Substitutions in a minibinder against a Flavobacteriia T9SS domain protein

The target is the T9SS C-terminal target domain-containing protein from Flavobacteriia bacterium.

Target sequence: MRNSLFLLFFLLFGAVSANAQGNLQFNNAILVSSTLQTVPAGKVWKIESYAPTSVYGVHGGNPATHNIVINGDVKIVGMNAGLNYNYNSGSHSAVLHSFPIWLPAGSTVIVGAGISSLSVLEFNIVP

Starting binder: ELKLTPEQIAFLKALARLDDDDSINIAVLQIDGNEYVIVIDRREKRVYFYDAKTGELVEEMSIEEFLELLDRLQ

Co-folded model of the target and the binder:
Amino acid sequence: MRNSLFLLFFLLFGAVSANAQGNLQFNNAILVSSTLQTVPAGKVWKIESYAPTSVYGVHGGNPATHNIVINGDVKIVGMNAGLNYNYNSGSHSAVLHSFPIWLPAGSTVIVGAGISSLSVLEFNIVP
Amino acid sequence: ELKLTPEQIAFLKALARLDDDDSINIAVLQIDGNEYVIVIDRREKRVYFYDAKTGELVEEMSIEEFLELLDRLQ
């Protein structure tokens, strides 16, 4: 009987400690495009991916970059493959930022050059 | 030194606690008028702070140290 009471107290203290962690709860799927968006208060946005405006169409020049504008600053997240007369000597496309990209409340986001839309998941932060 | 809002602290804690041991999660947020890219690498168990304008690594710590820091700033 006494040992069971100590185990109960120990389990209760353990449970209280575990409850201090926060969690993300899915709320909505959002498409961000040519209208500037602000992450709402109490929300978190996860940028999953993007759709480029063009898959082909750059020849003999610098590759078209794929850009997201976050908090007013351009982030390069991809590019088309560059095609020119010296293709084998050119650089390959590189993603400068990896997905997923998470944004806290108050962040602003809009598509930049080369991107038609962003696929975004919205979460609540729950206690 | 870091002046995080309670909402930013909750946000970062939620990311650090995501239940995927192989995940890399990237957060972009403004702290005291400066923008940072924070990479939470659960495979390496490290957190990296990059200045978003220069790309310079500003700070690096373990996920455990990161959570302790967030608790201290709370």

All structures and binding effects described here are computed predictions, and none has been measured.

Candidate 1. My read on F11I, I24V and E35R is a large loss in predicted affinity against the starting binder, our first reference. No reliable complex emerges. In the reference, binder Phe11 lies against target Val44, Trp102, Leu103 and Pro104, Ile24 grazes target Pro100, and Glu35 pairs with target Lys75. Losing the ring or reversing the charge could hurt, but the effects cannot be separated.

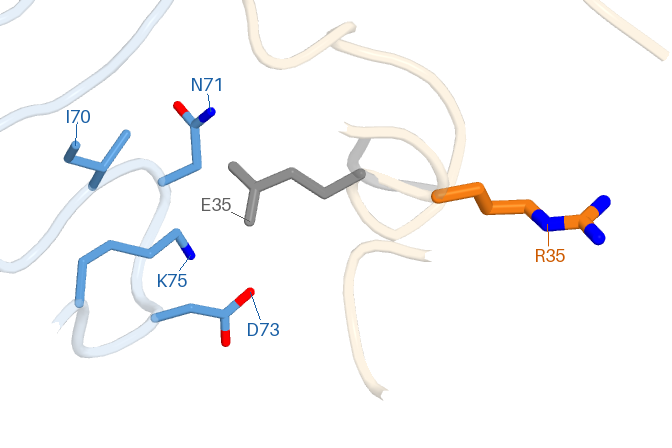
E35R is overlaid on the reference pose, with the old side chain gray, the new one orange, and target Ile70, Asn71, Asp73 and Lys75 blue. Dashes in these pictures mark polar contacts in a single prediction; the text goes by what most predictions agree on, which may be fewer bonds.

Candidate 2. Following I26T, predicted binding is enhanced. Ile26, in the binder's first strand, rests on target Ser98 and makes a main-chain hydrogen bond with target Trp102. Threonine gives up the packing, keeps that bond and adds another to the backbone of target Pro100, which suggests that more extensive backbone pairing is the benefit. This becomes the reference.

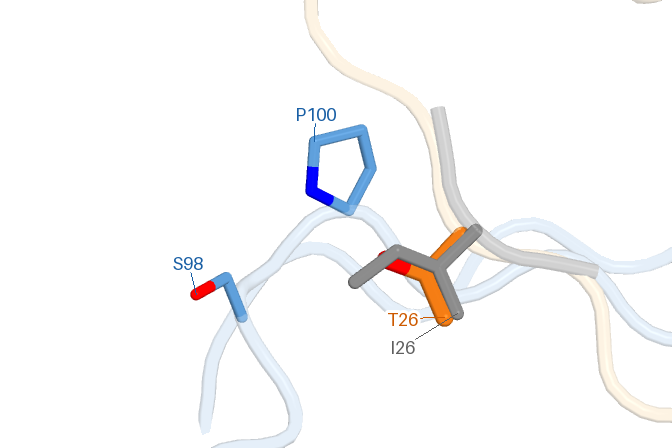
I26T is shown with target Ser98 and Pro100.

Candidate 3. The A10M, T26Y and E35M variant shows reduced binding in the prediction and is dropped. Binder Met10 touches target Ile125 as alanine does, and Tyr26 keeps the backbone bonds while reaching target Ser98, Phe99 and Ile101. Binder Met35 trades a hydrogen bond to target Asn71 for packing and loses the salt bridge. The added contacts do not pay off, though the responsible substitution is unclear.

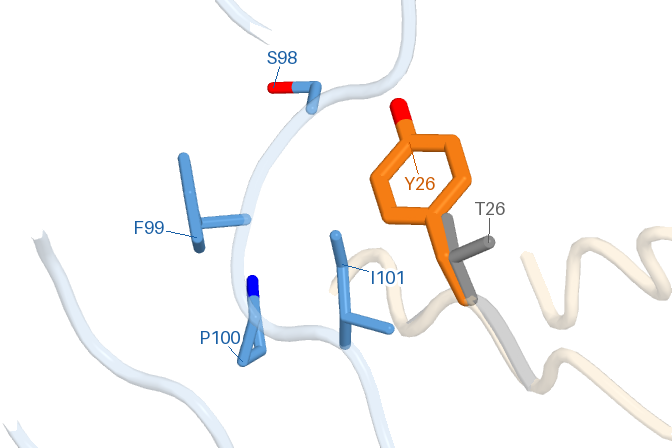
T26Y is shown with target Ser98, Phe99, Pro100 and Ile101.

Candidate 4. In this model, L15N appears to leave the binder far worse at binding, with no credible docking. Leu15, on the binder's first helix, leans on target Trp102. A polar amide is probably a poor replacement for a hydrocarbon side chain against that indole, and leucine stays.

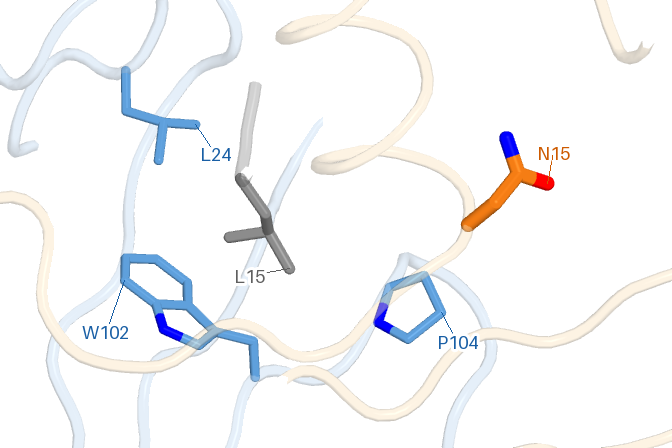
L15N is overlaid on the reference pose near target Leu24, Trp102 and Pro104.

Candidate 5. For R17L, I read no real difference in predicted affinity. Binder Arg17 only brushes target Asn23, and leucine finds no lasting partner. Elsewhere, binder Thr26 gains a hydrogen bond to the backbone of target Ser98 and Val37 meets target His97, without evident benefit. The reference stands.

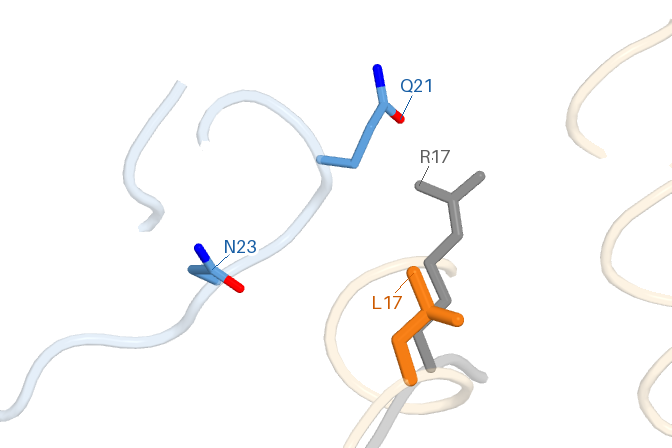
R17L is shown with target Gln21 and Asn23.

Candidate 6. Following Q30N, modelled binding is essentially unaltered. Binder Gln30 hardly reaches target Asn71 in this reference, so the shorter amide probably forfeits little by falling out of contact. Glutamine is retained.

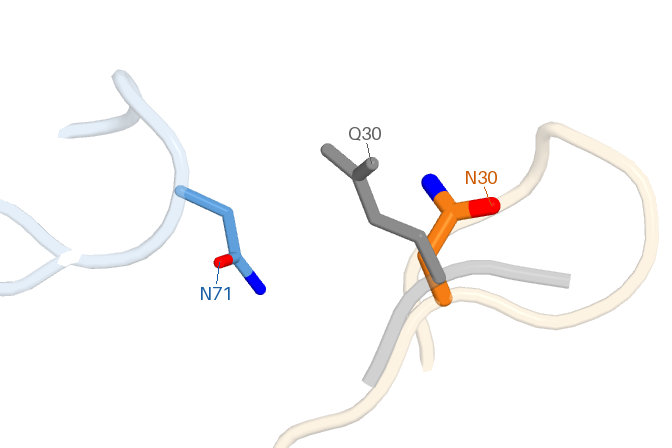
Q30N is shown with target Asn71.

Candidate 7. The E35A variant shows about the same predicted binding and is not kept. Binder Glu35 hydrogen-bonds to target Asn71 and forms a salt bridge with target Lys75, but also sits near the like charge of target Asp73. Alanine removes attraction and repulsion together, and the two may roughly cancel.

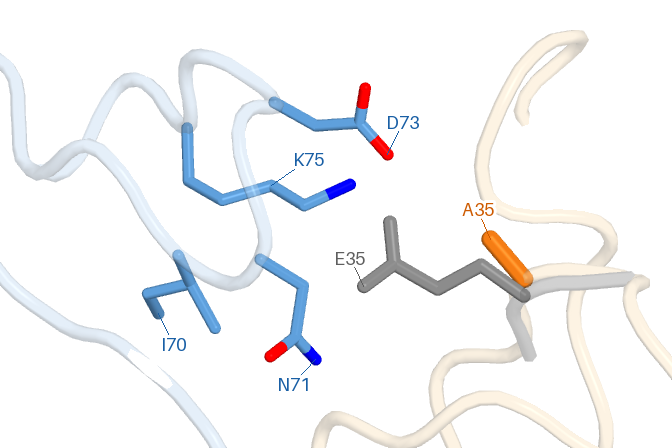
E35A is shown with target Ile70, Asn71, Asp73 and Lys75.

Candidate 8. In this model, V37T appears to make the binder better at binding. Val37, on its second strand, has no persistent target contact, whereas threonine both touches and hydrogen-bonds to target His97. A hydroxyl on a side chain of nearly the same shape plausibly suits the polar imidazole. Binder Thr26 also bonds to the backbone of target Ser98. V37T joins I26T in the reference.

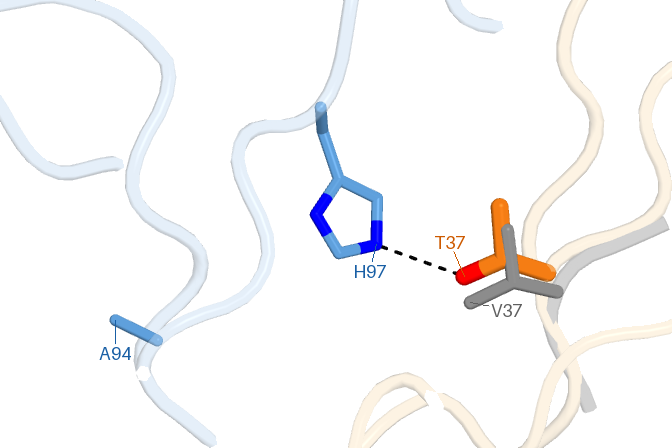
V37T is shown with target Ala94 and His97.

Candidate 9. My read on L15V, D22N and I24R is a gain in predicted affinity. Binder Val15 preserves the contact with target Trp102, Asn22 settles against target Pro100 where aspartate has no stable partner, and Arg24 only skims target Phe99 and Pro100. Binder Val28 loses contact with target Ile70. A neutral amide may sit more comfortably on proline than a carboxylate would, but no substitution is isolated here. All three enter the reference.

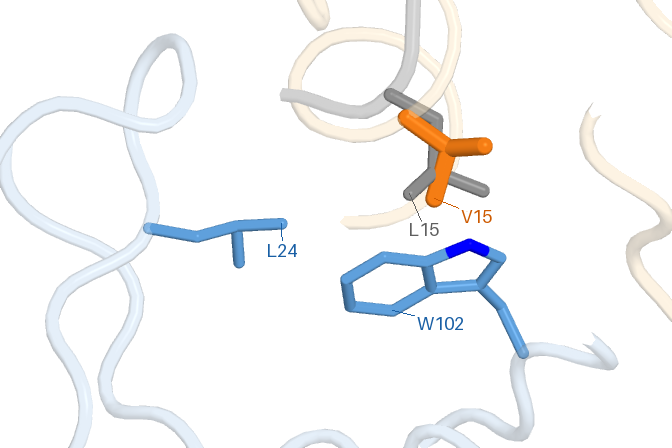
L15V is shown with target Leu24 and Trp102.

Candidate 10. Following L29Q, predicted binding is sharply reduced and the binder cannot be placed reliably. Leu29, in its first strand, covers target Pro104. That nonpolar ring probably needs a hydrophobic partner, which glutamine supplies poorly. The reference keeps leucine.

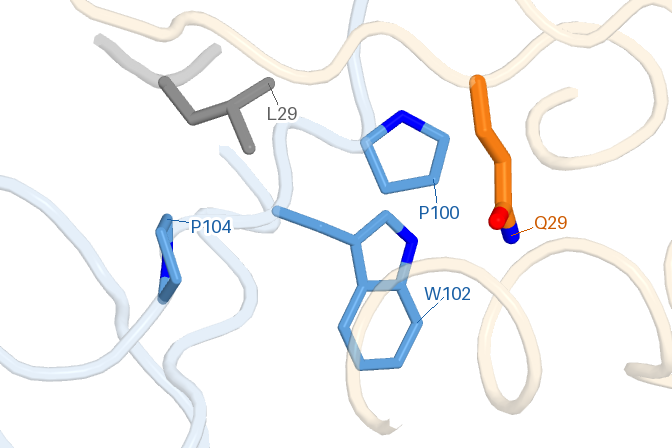
L29Q is overlaid on the reference pose near target Pro100, Trp102 and Pro104.

Candidate 11. The A27E, Q30N and E35S variant shows much weaker predicted binding, has no convincing complex and is discarded. In the reference, binder Gln30 and Glu35 both contact target Asn71, while Ala27 just reaches target Trp102. Since shortening residue 30 or 35 alone is tolerated in an earlier reference, I suspect the larger, charged Glu27, although it is not tested alone.

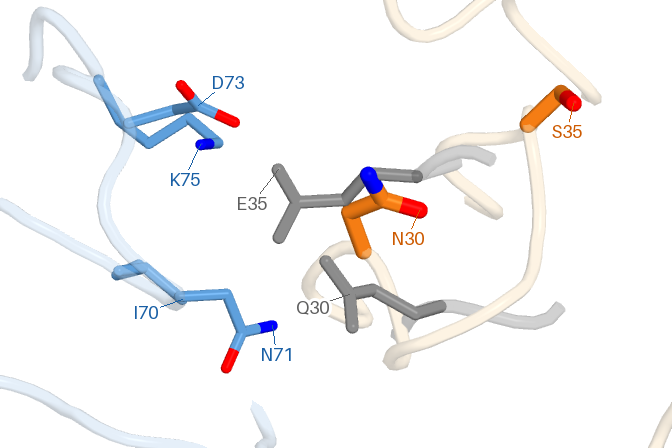
E35S and Q30N are overlaid on the reference pose near target Ile70, Asn71, Asp73 and Lys75.

Candidate 12. In this model, A14P, R17W and N22Y appear to leave binding far worse, with no dependable placement, so the reference holds. Binder Ala14 normally sits on target Leu24, Arg17 near target Asn23, and Asn22 on target Pro100. Proline could disrupt the binder's first helix, though either new aromatic side chain might also interfere.

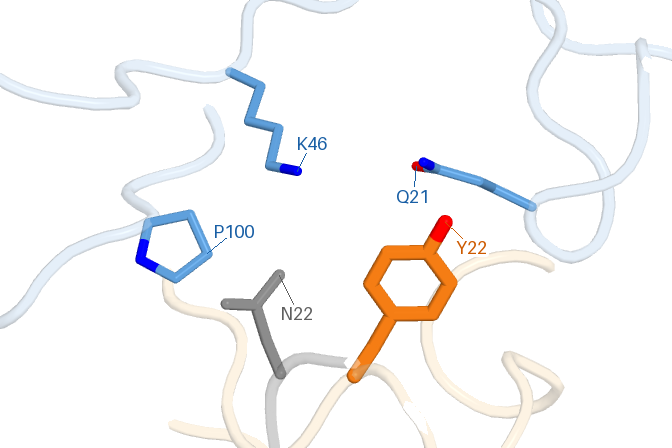
N22Y is overlaid on the reference pose near target Gln21, Lys46 and Pro100.

Candidate 13. I read E7P, D20L and K53R as a large loss in predicted affinity, and none is kept. In the reference, binder Glu7 grazes target Gly42 and Ala105, Asp20 grazes target Lys46, and Lys53 forms a salt bridge with target Asp73. A helical proline or a hydrophobic loop residue might unsettle the binder, but without a trustworthy complex the contacts offer no explanation.

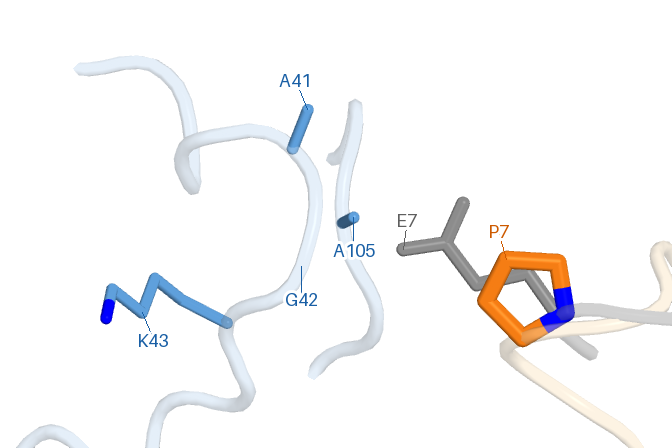
E7P is overlaid on the reference pose near target Ala41, Gly42, Lys43 and Ala105.

Candidate 14. Following E7V, F11M and D20L, computed binding is greatly reduced and the docking is uncertain. Binder Glu7 and Asp20 make only marginal contacts, while flexible methionine may fail to replace the Phe11 ring on the hydrophobic patch around target Val44. However, D20L is shared with the previous candidate and remains a suspect too. The reference is unchanged.

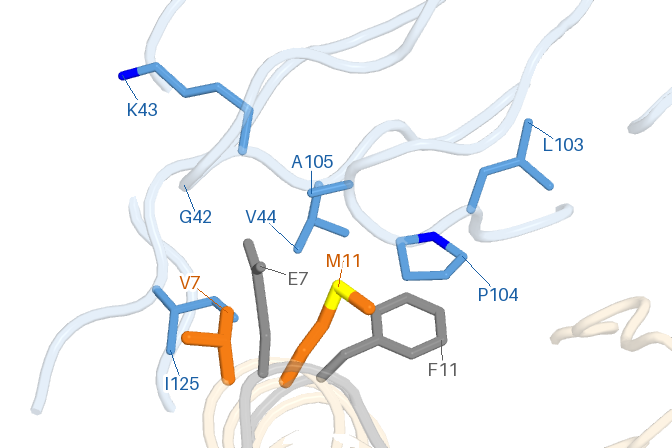
F11M and E7V are overlaid on the reference pose near target Gly42, Lys43, Val44, Leu103, Pro104, Ala105 and Ile125.

Candidate 15. The Q30I, D32E and V58L variant shows essentially unchanged binding in the model. Binder Ile30 lies against target Asn71 as glutamine does, so that contact seems not to require an amide. Binder positions 32 and 58 have no sustained target contact before or after. None is carried forward.

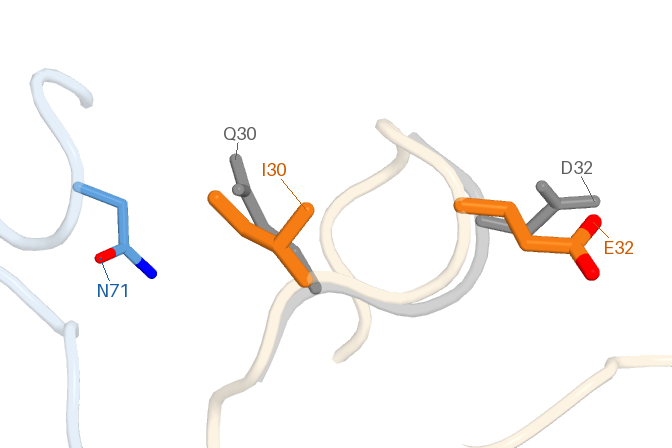
Q30I and D32E are shown with target Asn71.

Candidate 16. In this model, V15A appears to leave the binder much worse at binding, with no well-defined complex. Binder Val15 contacts target Trp102, and a lone methyl is probably too short to do so. Together with L15N, this suggests the position needs both bulk and hydrophobicity. Valine stays.

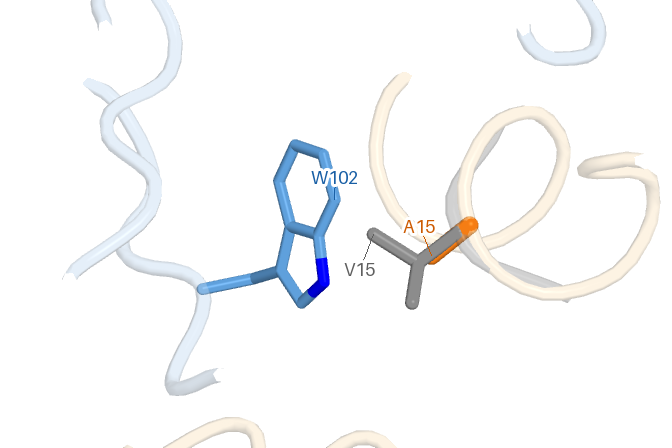
V15A is overlaid on the reference pose near target Trp102.

Candidate 17. My read on F11W is a steep loss in predicted affinity, with no reliable binding mode. Binder Phe11 fits among target Val44, Trp102, Leu103 and Pro104, and the larger indole probably overfills that space. Aromatic character alone seems insufficient, and phenylalanine remains.

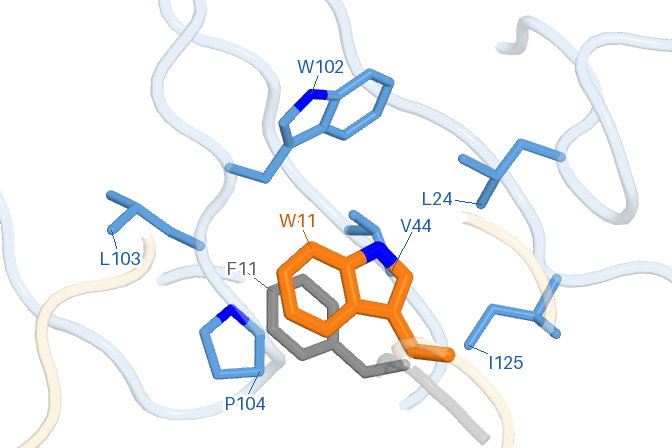
F11W is overlaid on the reference pose near target Leu24, Val44, Trp102, Leu103, Pro104 and Ile125.

Candidate 18. Following T26Y, predicted binding is about the same. Binder Tyr26 keeps the main-chain bonds to target Pro100 and Trp102 and the contact with target Ile101, but replaces the hydrogen bond to target Ser98 with packing. Binder Gln30 loses its contact with target Asn71. Threonine and tyrosine share the extra backbone bond that isoleucine lacks, so pairing may matter more here than size. The reference keeps threonine.

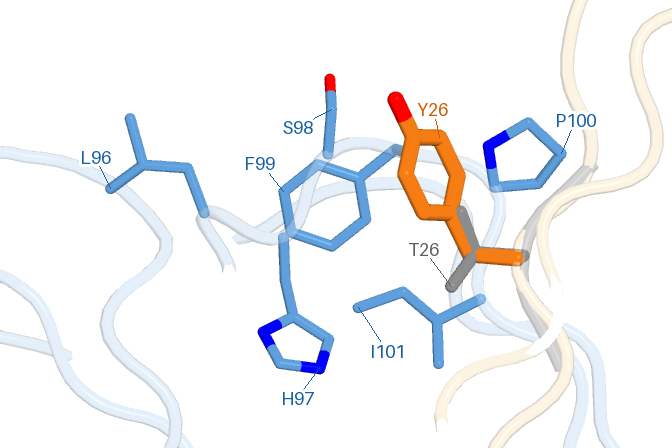
T26Y is shown with target Leu96, His97, Ser98, Phe99, Pro100 and Ile101.

The best design is candidate 9, which carries L15V, D22N, I24R, I26T and V37T. Its interface is confidently modelled, and it is predicted to bind far better than the starting binder.

Final sequence: ELKLTPEQIAFLKAVARLDDDNSRNTAVLQIDGNEYTIVIDRREKRVYFYDAKTGELVEEMSIEEFLELLDRLQ

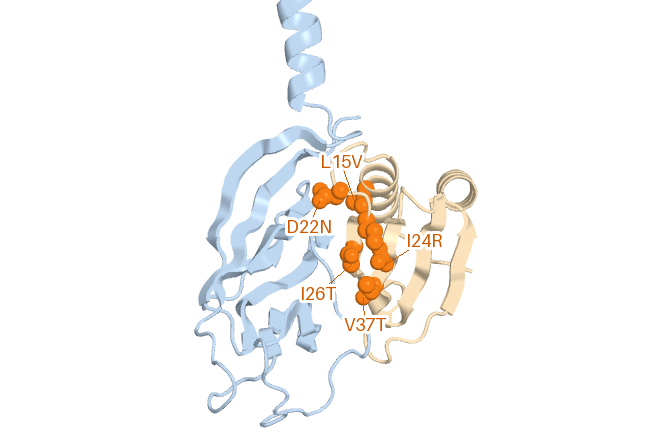
The final complex is shown with the target pale blue, the binder pale orange and the side chains that differ from the start as orange spheres.

The predictions favor a binder that covers the hydrophobic surface around target Trp102 and Pro104 with well-fitted side chains: phenylalanine at binder position 11, valine or leucine at 15, and leucine at 29. Binder Ala14 and Leu18 extend that cover to target Leu24, and Asn25 hydrogen-bonds to target Trp102. They also favor backbone pairing through binder residues 26 and 28, with threonine or tyrosine at 26, and a threonine at 37 to meet target His97. Binder Asn22 adds a contact with target Pro100, though its benefit is seen only in combination.

Binder positions 17, 30 and 35 look more forgiving, as each accepts a substitution with little predicted effect. The clearest things to avoid are tryptophan at 11, a very small or polar side chain at 15, and a polar one at 29. Prolines in the first helix, glutamate at 27 and leucine at 20 also deserve caution, although the evidence against them comes only from combined substitutions.